Student: How does this nanobody sit on its target, a BlaI/MecI/CopY family transcriptional regulator from Thalassobacter?

Target: MPTAAKLRALLKAMEEDLGFTDWPEHSKDIYYALQLLSEDGQHASLAELKKHKLTAEIAYPTLFRGLQKLIEEGKIRRVGTARSGLYEVVGDSSSD

Starting nanobody: QVQLVETGGGSVQAGDSLTLSCAASERSSRIQLVGWYRQVPGKEREPVAALLVRRDMINYADSVEGRFTISRDNAKNTMYLRMSSLKPEDTAVYYCAAFVVYRGNNPRLYWGQGTQVTVSS

A model of the two together, with the target as the first chain:
């Protein structure tokens, strides 16, 4: 069983347990991939997303629209300028 | 915010067993999906084992299936990885990771600091 399929199955089951699955499928995969890539406070790059097991098969226009949607909803933000290709997940402010 | 602390790493011989622990600072009811990842220097972190808490649904990487067992103790907010029949290729830094949900928020991923496991021939 490919590792990406196993991970996706667990994440899908988690979403069902939480009772919330209204996000477009690719937006959820992008959100999870960014978090998995953001080890030790490093920002995730678009290049890394294109290679990550959860997002590698997402066509670039779809990946870009998913990133824009997540930014619009305040779930992620760009680091620096839009051309930097770096993203971070918006942290919970309660952790200051 | 949750803190995850791994313990139990060390140096052992091929064929030995070792149990890793991951203690969480948050109640297990907020912890949704927990897992172990490992990383060899110069390579990407790879998943080893994962447990979806509410369903007790468990997945293992093919390379460790049959040798490693993930489990948890809710009373102690602790997750375990029992590693048996260890091989030199299991040498890595092992990280605990968890998706946690705080009230009104989306799942967020948290990582531990890592614990070294070294397996000698």

Tutor: All structures and binding effects here are computed, not measured. Numbering is sequential along each chain, with no antibody scheme. The binder's Leu33, Leu52, Phe99 and Pro107 gather around target Met14, on a hydrophobic helical surface that includes Leu10 and Leu18. In CDR2, Arg55 forms salt bridges with target Glu16 and Asp17, while CDR3 hydrogen-bonds to target Gln35 and reaches Val89 and Val90.

Student: Were the binder to carry G104R and R108V, how would it fare?

Tutor: Likely on par with the start, which remains the incumbent, our best so far. In CDR3, Val108 keeps the arginine's contact with target Val89 but cannot make its hydrogen bonds to Gln35 and the Val90 backbone. Arg104 only grazes target Glu73 and Gly74, where glycine had no stable contact.

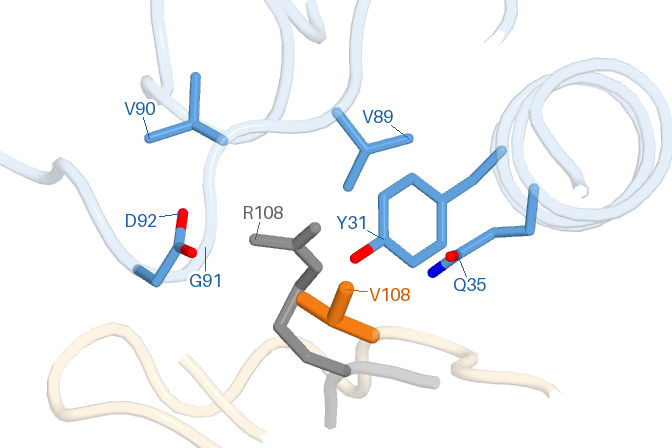
R108V near target Gln35, Val89 and Val90, with the old side chain gray, the new one orange and target residues blue. These views use one predicted model apiece and draw its polar contacts as dashes; some don't hold up in repeat predictions, and the text doesn't count them.

Student: Does binding survive Q32A, G104R and R108V intact?

Tutor: Yes, it is predicted to improve, making this the incumbent. Only Q32A distinguishes it from the previous design, so that replacement makes the difference in this background. In CDR1, Gln32 lay against target Met14 and Leu18, while alanine touches just Met14. Removing a polar group from this greasy surface may help. Arg104 now hydrogen-bonds to the target's Glu73 backbone.

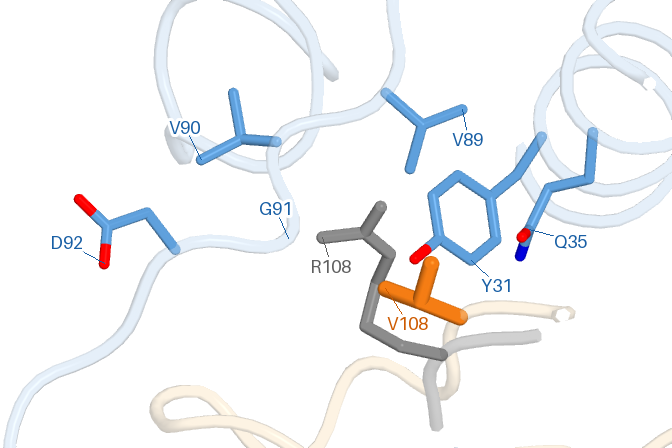
R108V beside target Gln35, Val89 and Val90.

Student: Which direction does binding move with F99L, Y102R and V108N?

Tutor: Sharply downward in the prediction, with no reliable binding mode. Phe99 nestled against target Leu11, Met14 and Tyr32, Tyr102 against Gly91 and Asp92, and Val108 against Val89. Losing aromatic and nonpolar surface could be costly, but I cannot apportion the blame.

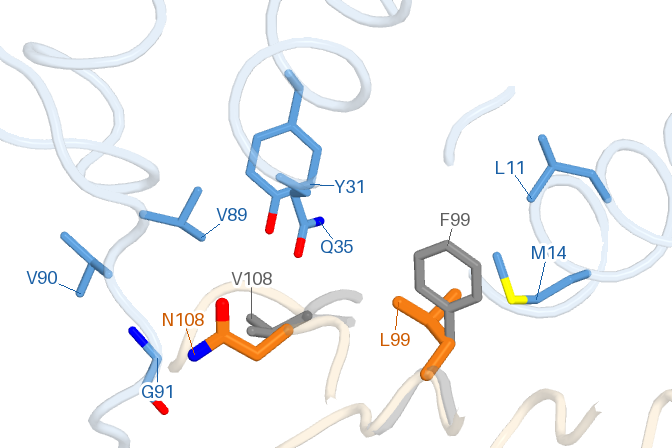
F99L and V108N overlaid on the earlier pose, near target Met14 and Val89.

Student: I'm thinking about R55N with L109N. Worth it?

Tutor: Probably not; binding is predicted to fall steeply, and the placement becomes uncertain. Asparagine lacks Arg55's charge for pairing with target Glu16 and Asp17, and offers less nonpolar surface than Leu109 laid against target Gln35. Either could matter.

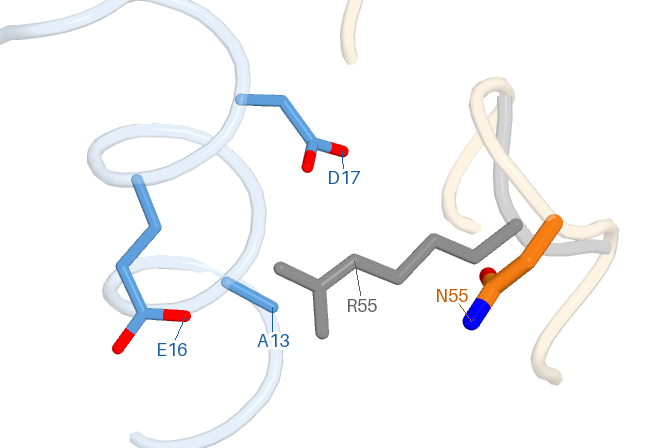
R55N overlaid on the earlier pose, by target Ala13, Glu16 and Asp17.

Student: Would ordering V101I, Y102I and N105A give me a better binder?

Tutor: No, a much worse one is expected, without a dependable pose. Val101 touched target Leu18, Tyr102 covered Gly91 and Asp92, and Asn105 brushed Leu18 and Phe20. Branched side chains might fit this loop poorly when swapped in here, but no replacement is isolated.

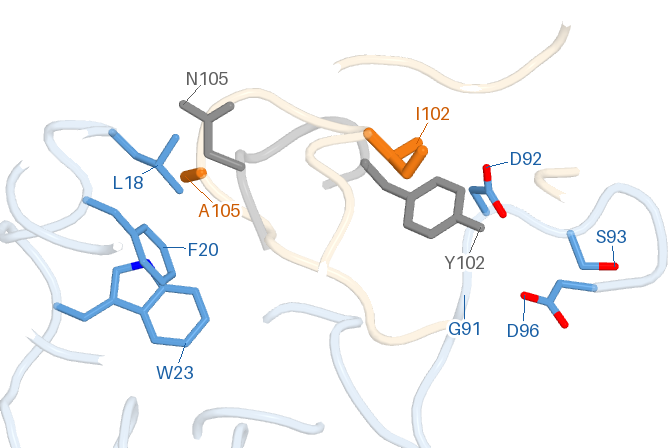
Y102I and N105A near target Leu18, Phe20, Gly91 and Asp92.

Student: Could you tell me whether L52W with F99Y improves affinity?

Tutor: No, predicted affinity drops heavily, and no convincing complex emerges. Leu52 and Phe99 both pressed on target Met14, with Leu52 also meeting Ala13. A bulky indole and an extra hydroxyl may crowd that patch.

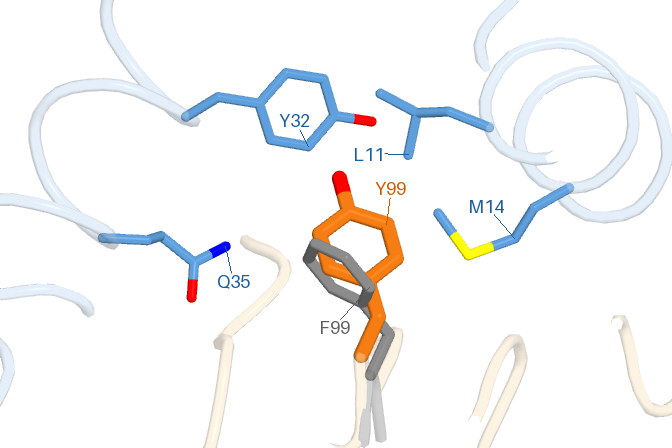
F99Y overlaid on the earlier pose, among target Leu11, Met14, Tyr32 and Gln35.

Student: How would R30K, Y102H and N106G fare against the incumbent?

Tutor: Likely far worse, with no trustworthy placement. Arg30 had no lasting target contact, but Tyr102 rested on target Gly91 and Asp92, and Asn106 met Tyr31 and Lys75 and hydrogen-bonded to the Val90 backbone. Glycine removes that side chain and may loosen the loop, though its share of the loss is unknown.

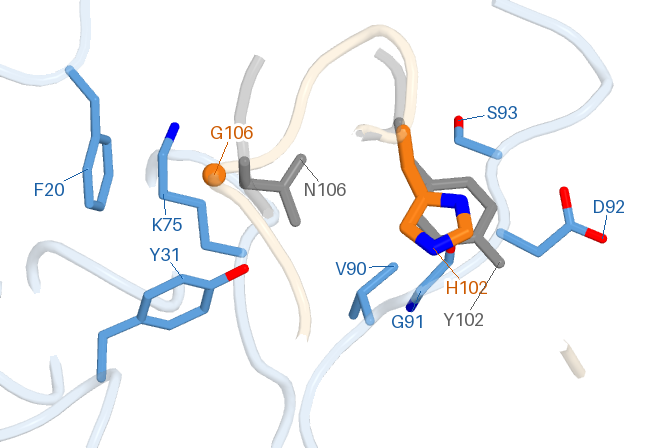
N106G and Y102H near target Tyr31, Lys75, Val90 and Gly91.

Student: Does binding survive V101I, V108A and L109K intact?

Tutor: No, it weakens greatly in the prediction, and the pose is unresolved. These CDR3 positions touched target Leu18, Val89 and Gln35, respectively. Enlarging the first, trimming the second and charging the third could each disturb the fit.

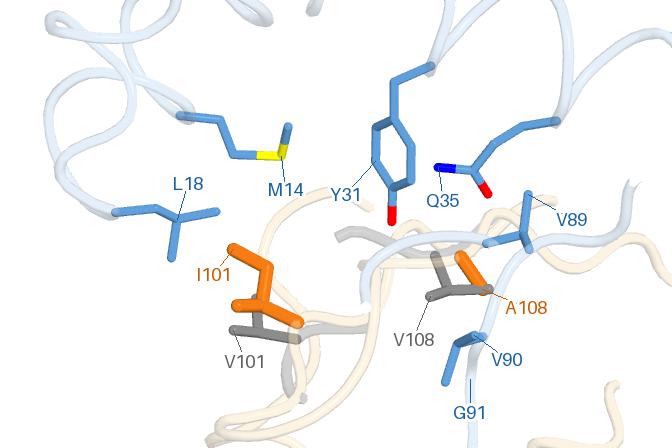
V101I and V108A overlaid on the earlier pose, near target Leu18 and Val89.

Student: Which way does binding move with F99Y alone?

Tutor: Downward, the prediction says. The ring still meets target Leu11, Met14 and Tyr32, but elsewhere in CDR3 the contacts with target Tyr31, Val89 and Gly91 are partly lost as others form. I infer that a hydroxyl is unwelcome in this hydrophobic spot. The fall is smaller than with L52W included, so the tryptophan seems to add harm.

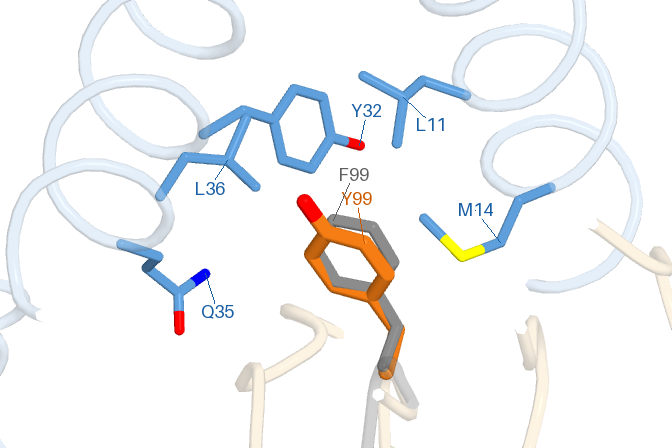
F99Y among target Leu11, Met14 and Tyr32.

Student: And F99R, is that worth it?

Tutor: Probably not; a large fall in binding is predicted, with no credible pose. Arginine would put a charge where phenylalanine meets target Leu11, Met14 and Tyr32. Together with the tyrosine result, this suggests a preference for a nonpolar ring.

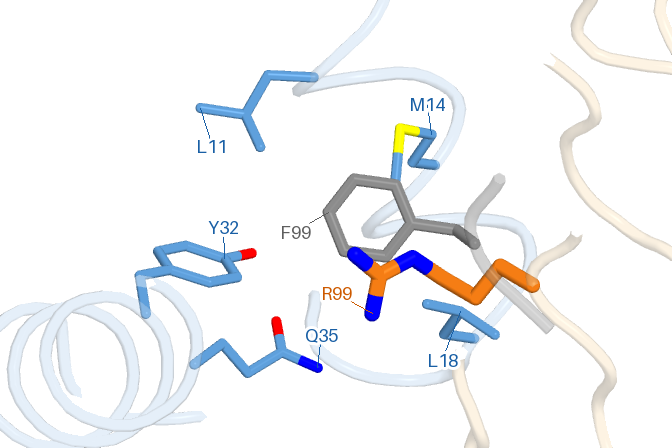
F99R near target Leu11, Met14, Leu18 and Tyr32.

Student: Would ordering S28M give me a better binder?

Tutor: Yes, a better one is predicted, and it becomes the incumbent. Neither serine nor methionine at this CDR1 position holds a contact with the target. Elsewhere, Asn106 gains a hydrogen bond to the target's Gly74 backbone, and Phe99 loses touch with target Leu11. The contacts do not really explain the gain.

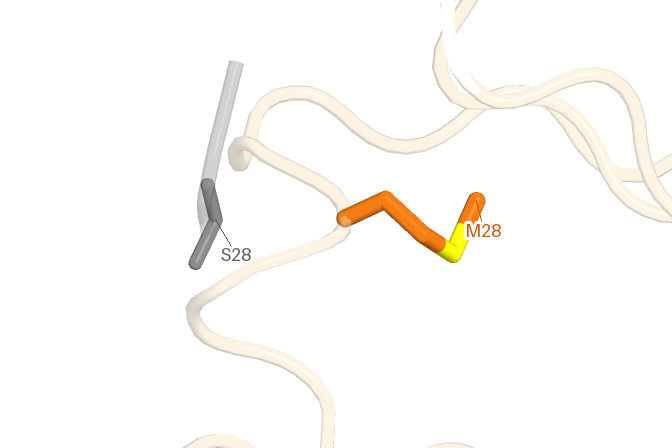
S28M, with the old binder overlaid on the new pose and no target residue close enough to draw.

Student: Do Y102F and P107L improve affinity?

Tutor: Yes, modelled affinity improves, and both are carried into the new incumbent. Phe102 keeps target Gly91 and Asp92 but leaves Ser93. Like proline, Leu107 meets target Met14, Leu18, Phe20 and Tyr31, with backbone hydrogen bonds to Tyr31 and Gln35. Leucine may fill that hydrophobic patch better, and Asn106 picks up a bond to the target's Val90 backbone, but neither replacement can take sole credit.

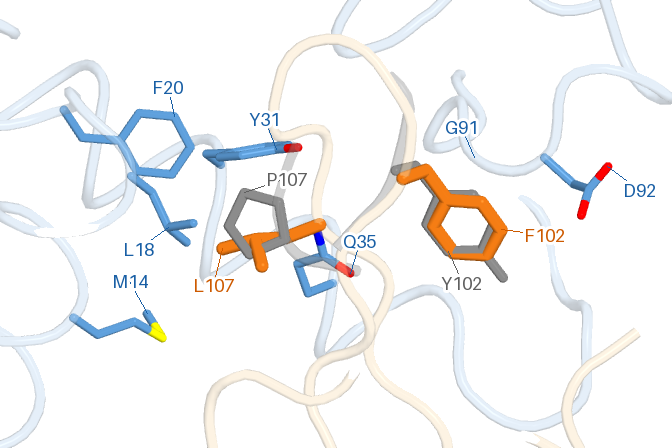
P107L and Y102F near target Met14, Leu18, Phe20, Tyr31, Gly91 and Asp92.

Student: Were the binder to carry F102R, how would it compare?

Tutor: Likely worse than the incumbent. The ring lay across target Gly91 and Asp92, whereas arginine only skims Gly91 and forms no salt bridge with Asp92. Asn106 also rearranges its hydrogen bonds. A flat surface seems more useful here than a complementary charge.

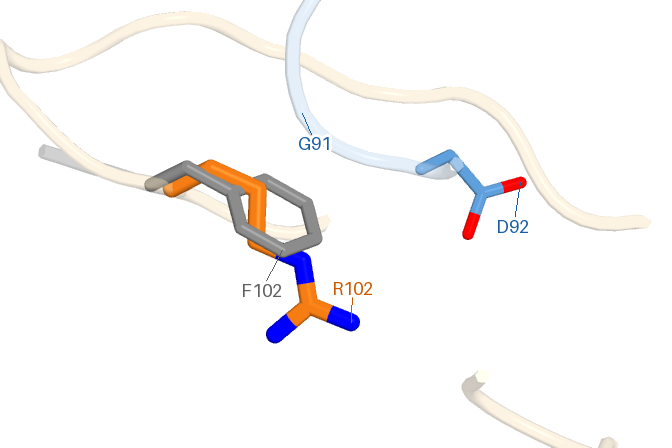
F102R beside target Gly91 and Asp92.

Student: Does binding survive R55M and L107D intact?

Tutor: No, it is predicted to weaken drastically, leaving no clear pose. Methionine cannot keep Arg55's salt bridges to target Glu16 and Asp17, and Asp107 would bring a charge against target Met14, Leu18 and Phe20. Both look unfavorable, but their effects are not separated.

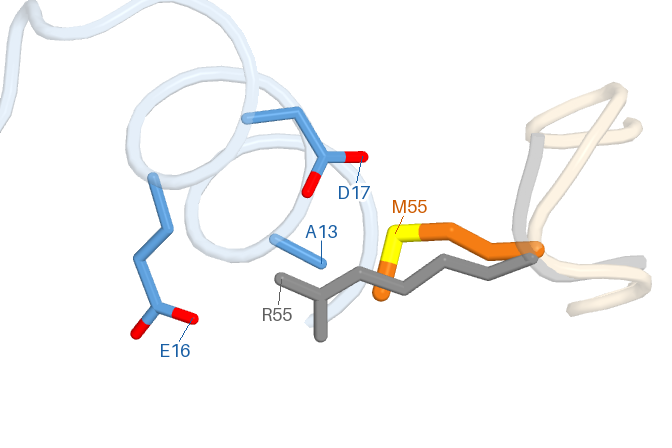
R55M overlaid on the earlier pose, by target Ala13, Glu16 and Asp17.

Student: Which direction does binding move with N106D?

Tutor: Downward, by prediction. Asn106 hydrogen-bonded to target Lys75 and the backbones of Gly74 and Val90. Aspartate gains a salt bridge with Lys75 and touches Gly91, but loses those backbone bonds. It lacks the amide's hydrogen-bond donor, which probably matters more than the new charge pair.

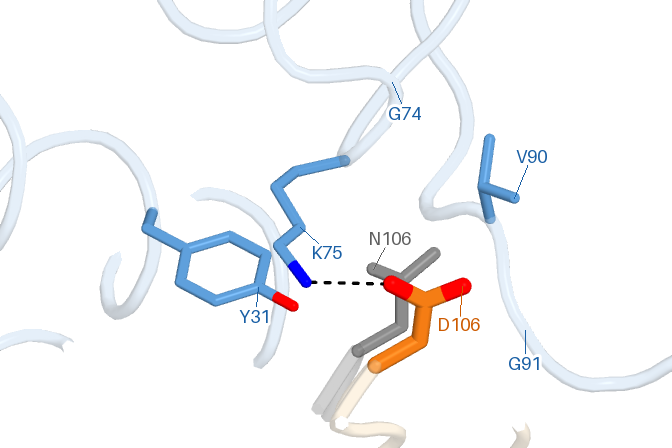
N106D among target Gly74, Lys75, Val90 and Gly91.

Student: I'm considering L52F, N59R and L109I. Worth it?

Tutor: Probably not; computed binding falls a long way, with no settled placement. Leu52 fitted against target Leu10, Ala13 and Met14, Asn59 against Lys6, Leu7 and Leu10, and Leu109 against Gln35 and Leu36. Extra bulk, a positive charge near target Lys6 or altered branching could each contribute.

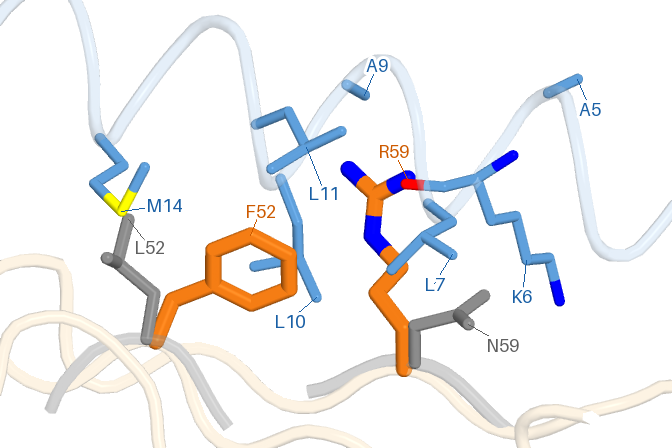
L52F and N59R overlaid on the earlier pose, near target Lys6, Leu10 and Met14.

Student: Would ordering A32G get me a better binder?

Tutor: No, an equivalent one is expected, so alanine stays. Glycine keeps only a faint contact with target Met14, and the binder's Leu33 loses its own. The earlier gain therefore seems to owe more to removing glutamine than to alanine's methyl group.

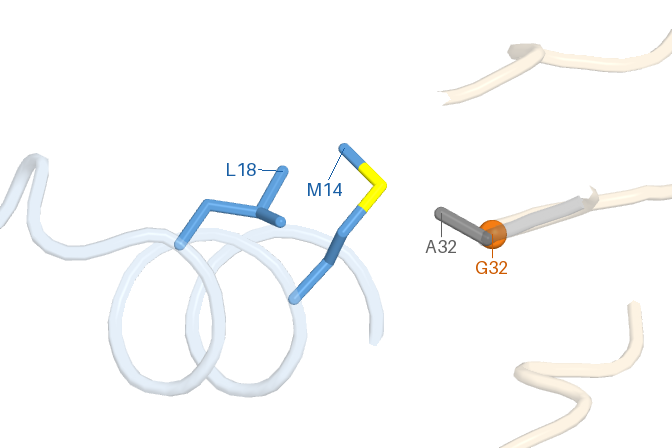
A32G near target Met14 and Leu18.

Student: Can you tell me whether R103L with N106W improves affinity?

Tutor: No, predicted affinity drops sharply, and the pose is undetermined. Arg103 only brushed target Ser93, whereas Asn106 bonded to Gly74, Lys75 and Val90. Tryptophan is unlikely to reproduce that compact network, although R103L may contribute too.

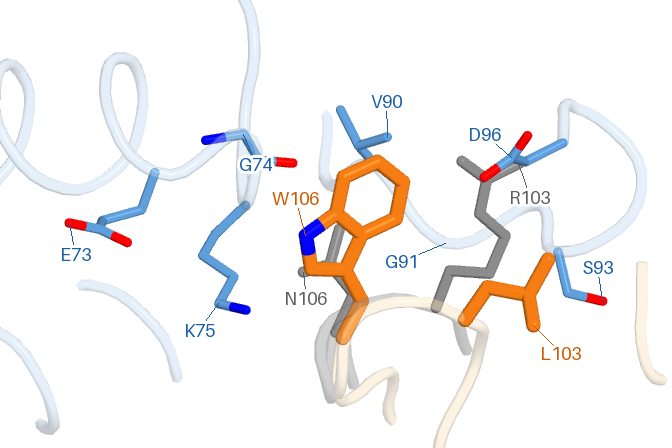
N106W and R103L near target Gly74, Lys75, Val90 and Ser93.

Student: Which design comes out best overall?

Tutor: The one carrying S28M, Q32A, Y102F, G104R, P107L and R108V. It is predicted to bind far better than the start, with a confidently modelled interface.

Final nanobody: QVQLVETGGGSVQAGDSLTLSCAASERMSRIALVGWYRQVPGKEREPVAALLVRRDMINYADSVEGRFTISRDNAKNTMYLRMSSLKPEDTAVYYCAAFVVFRRNNLVLYWGQGTQVTVSS

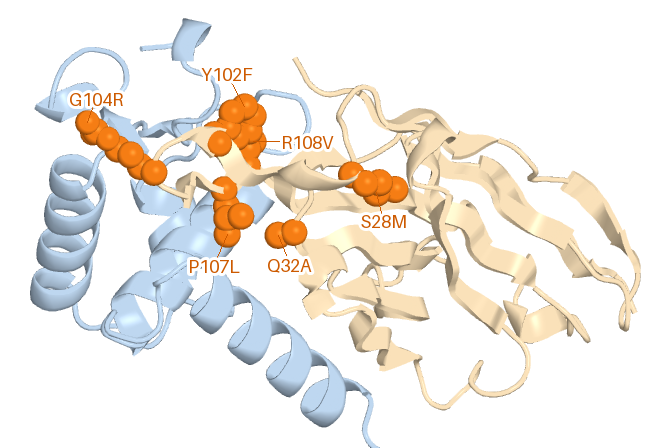
The final complex, with the target pale blue, the binder pale orange and side chains that differ from the start as orange spheres.

Student: So what does this target want from a binder?

Tutor: The predictions favor nonpolar cover over target Leu10, Met14 and Leu18, supplied by the binder's Leu33, Leu52, Phe99, Val101 and Leu107, with a small residue at 32. Position 99 does best as phenylalanine, and 102 prefers an aromatic ring to arginine over target Gly91 and Asp92. Met28 helps for reasons that remain unclear.

Around that core, they favor Asn106 as a neutral amide bonding to the target backbone, and they retain the backbone bonds from 107 and 109 to target Gln35. Arg55 against target Glu16 and Asp17 and leucine at 109 also look worth keeping, though they change only alongside other replacements.

They disfavor a hydroxyl or positive charge at 99 and, less certainly, large rings at 52 or an acid at 107. They also caution against trading good packing or backbone hydrogen bonds for a nearby opposite charge, as at 102 and 106.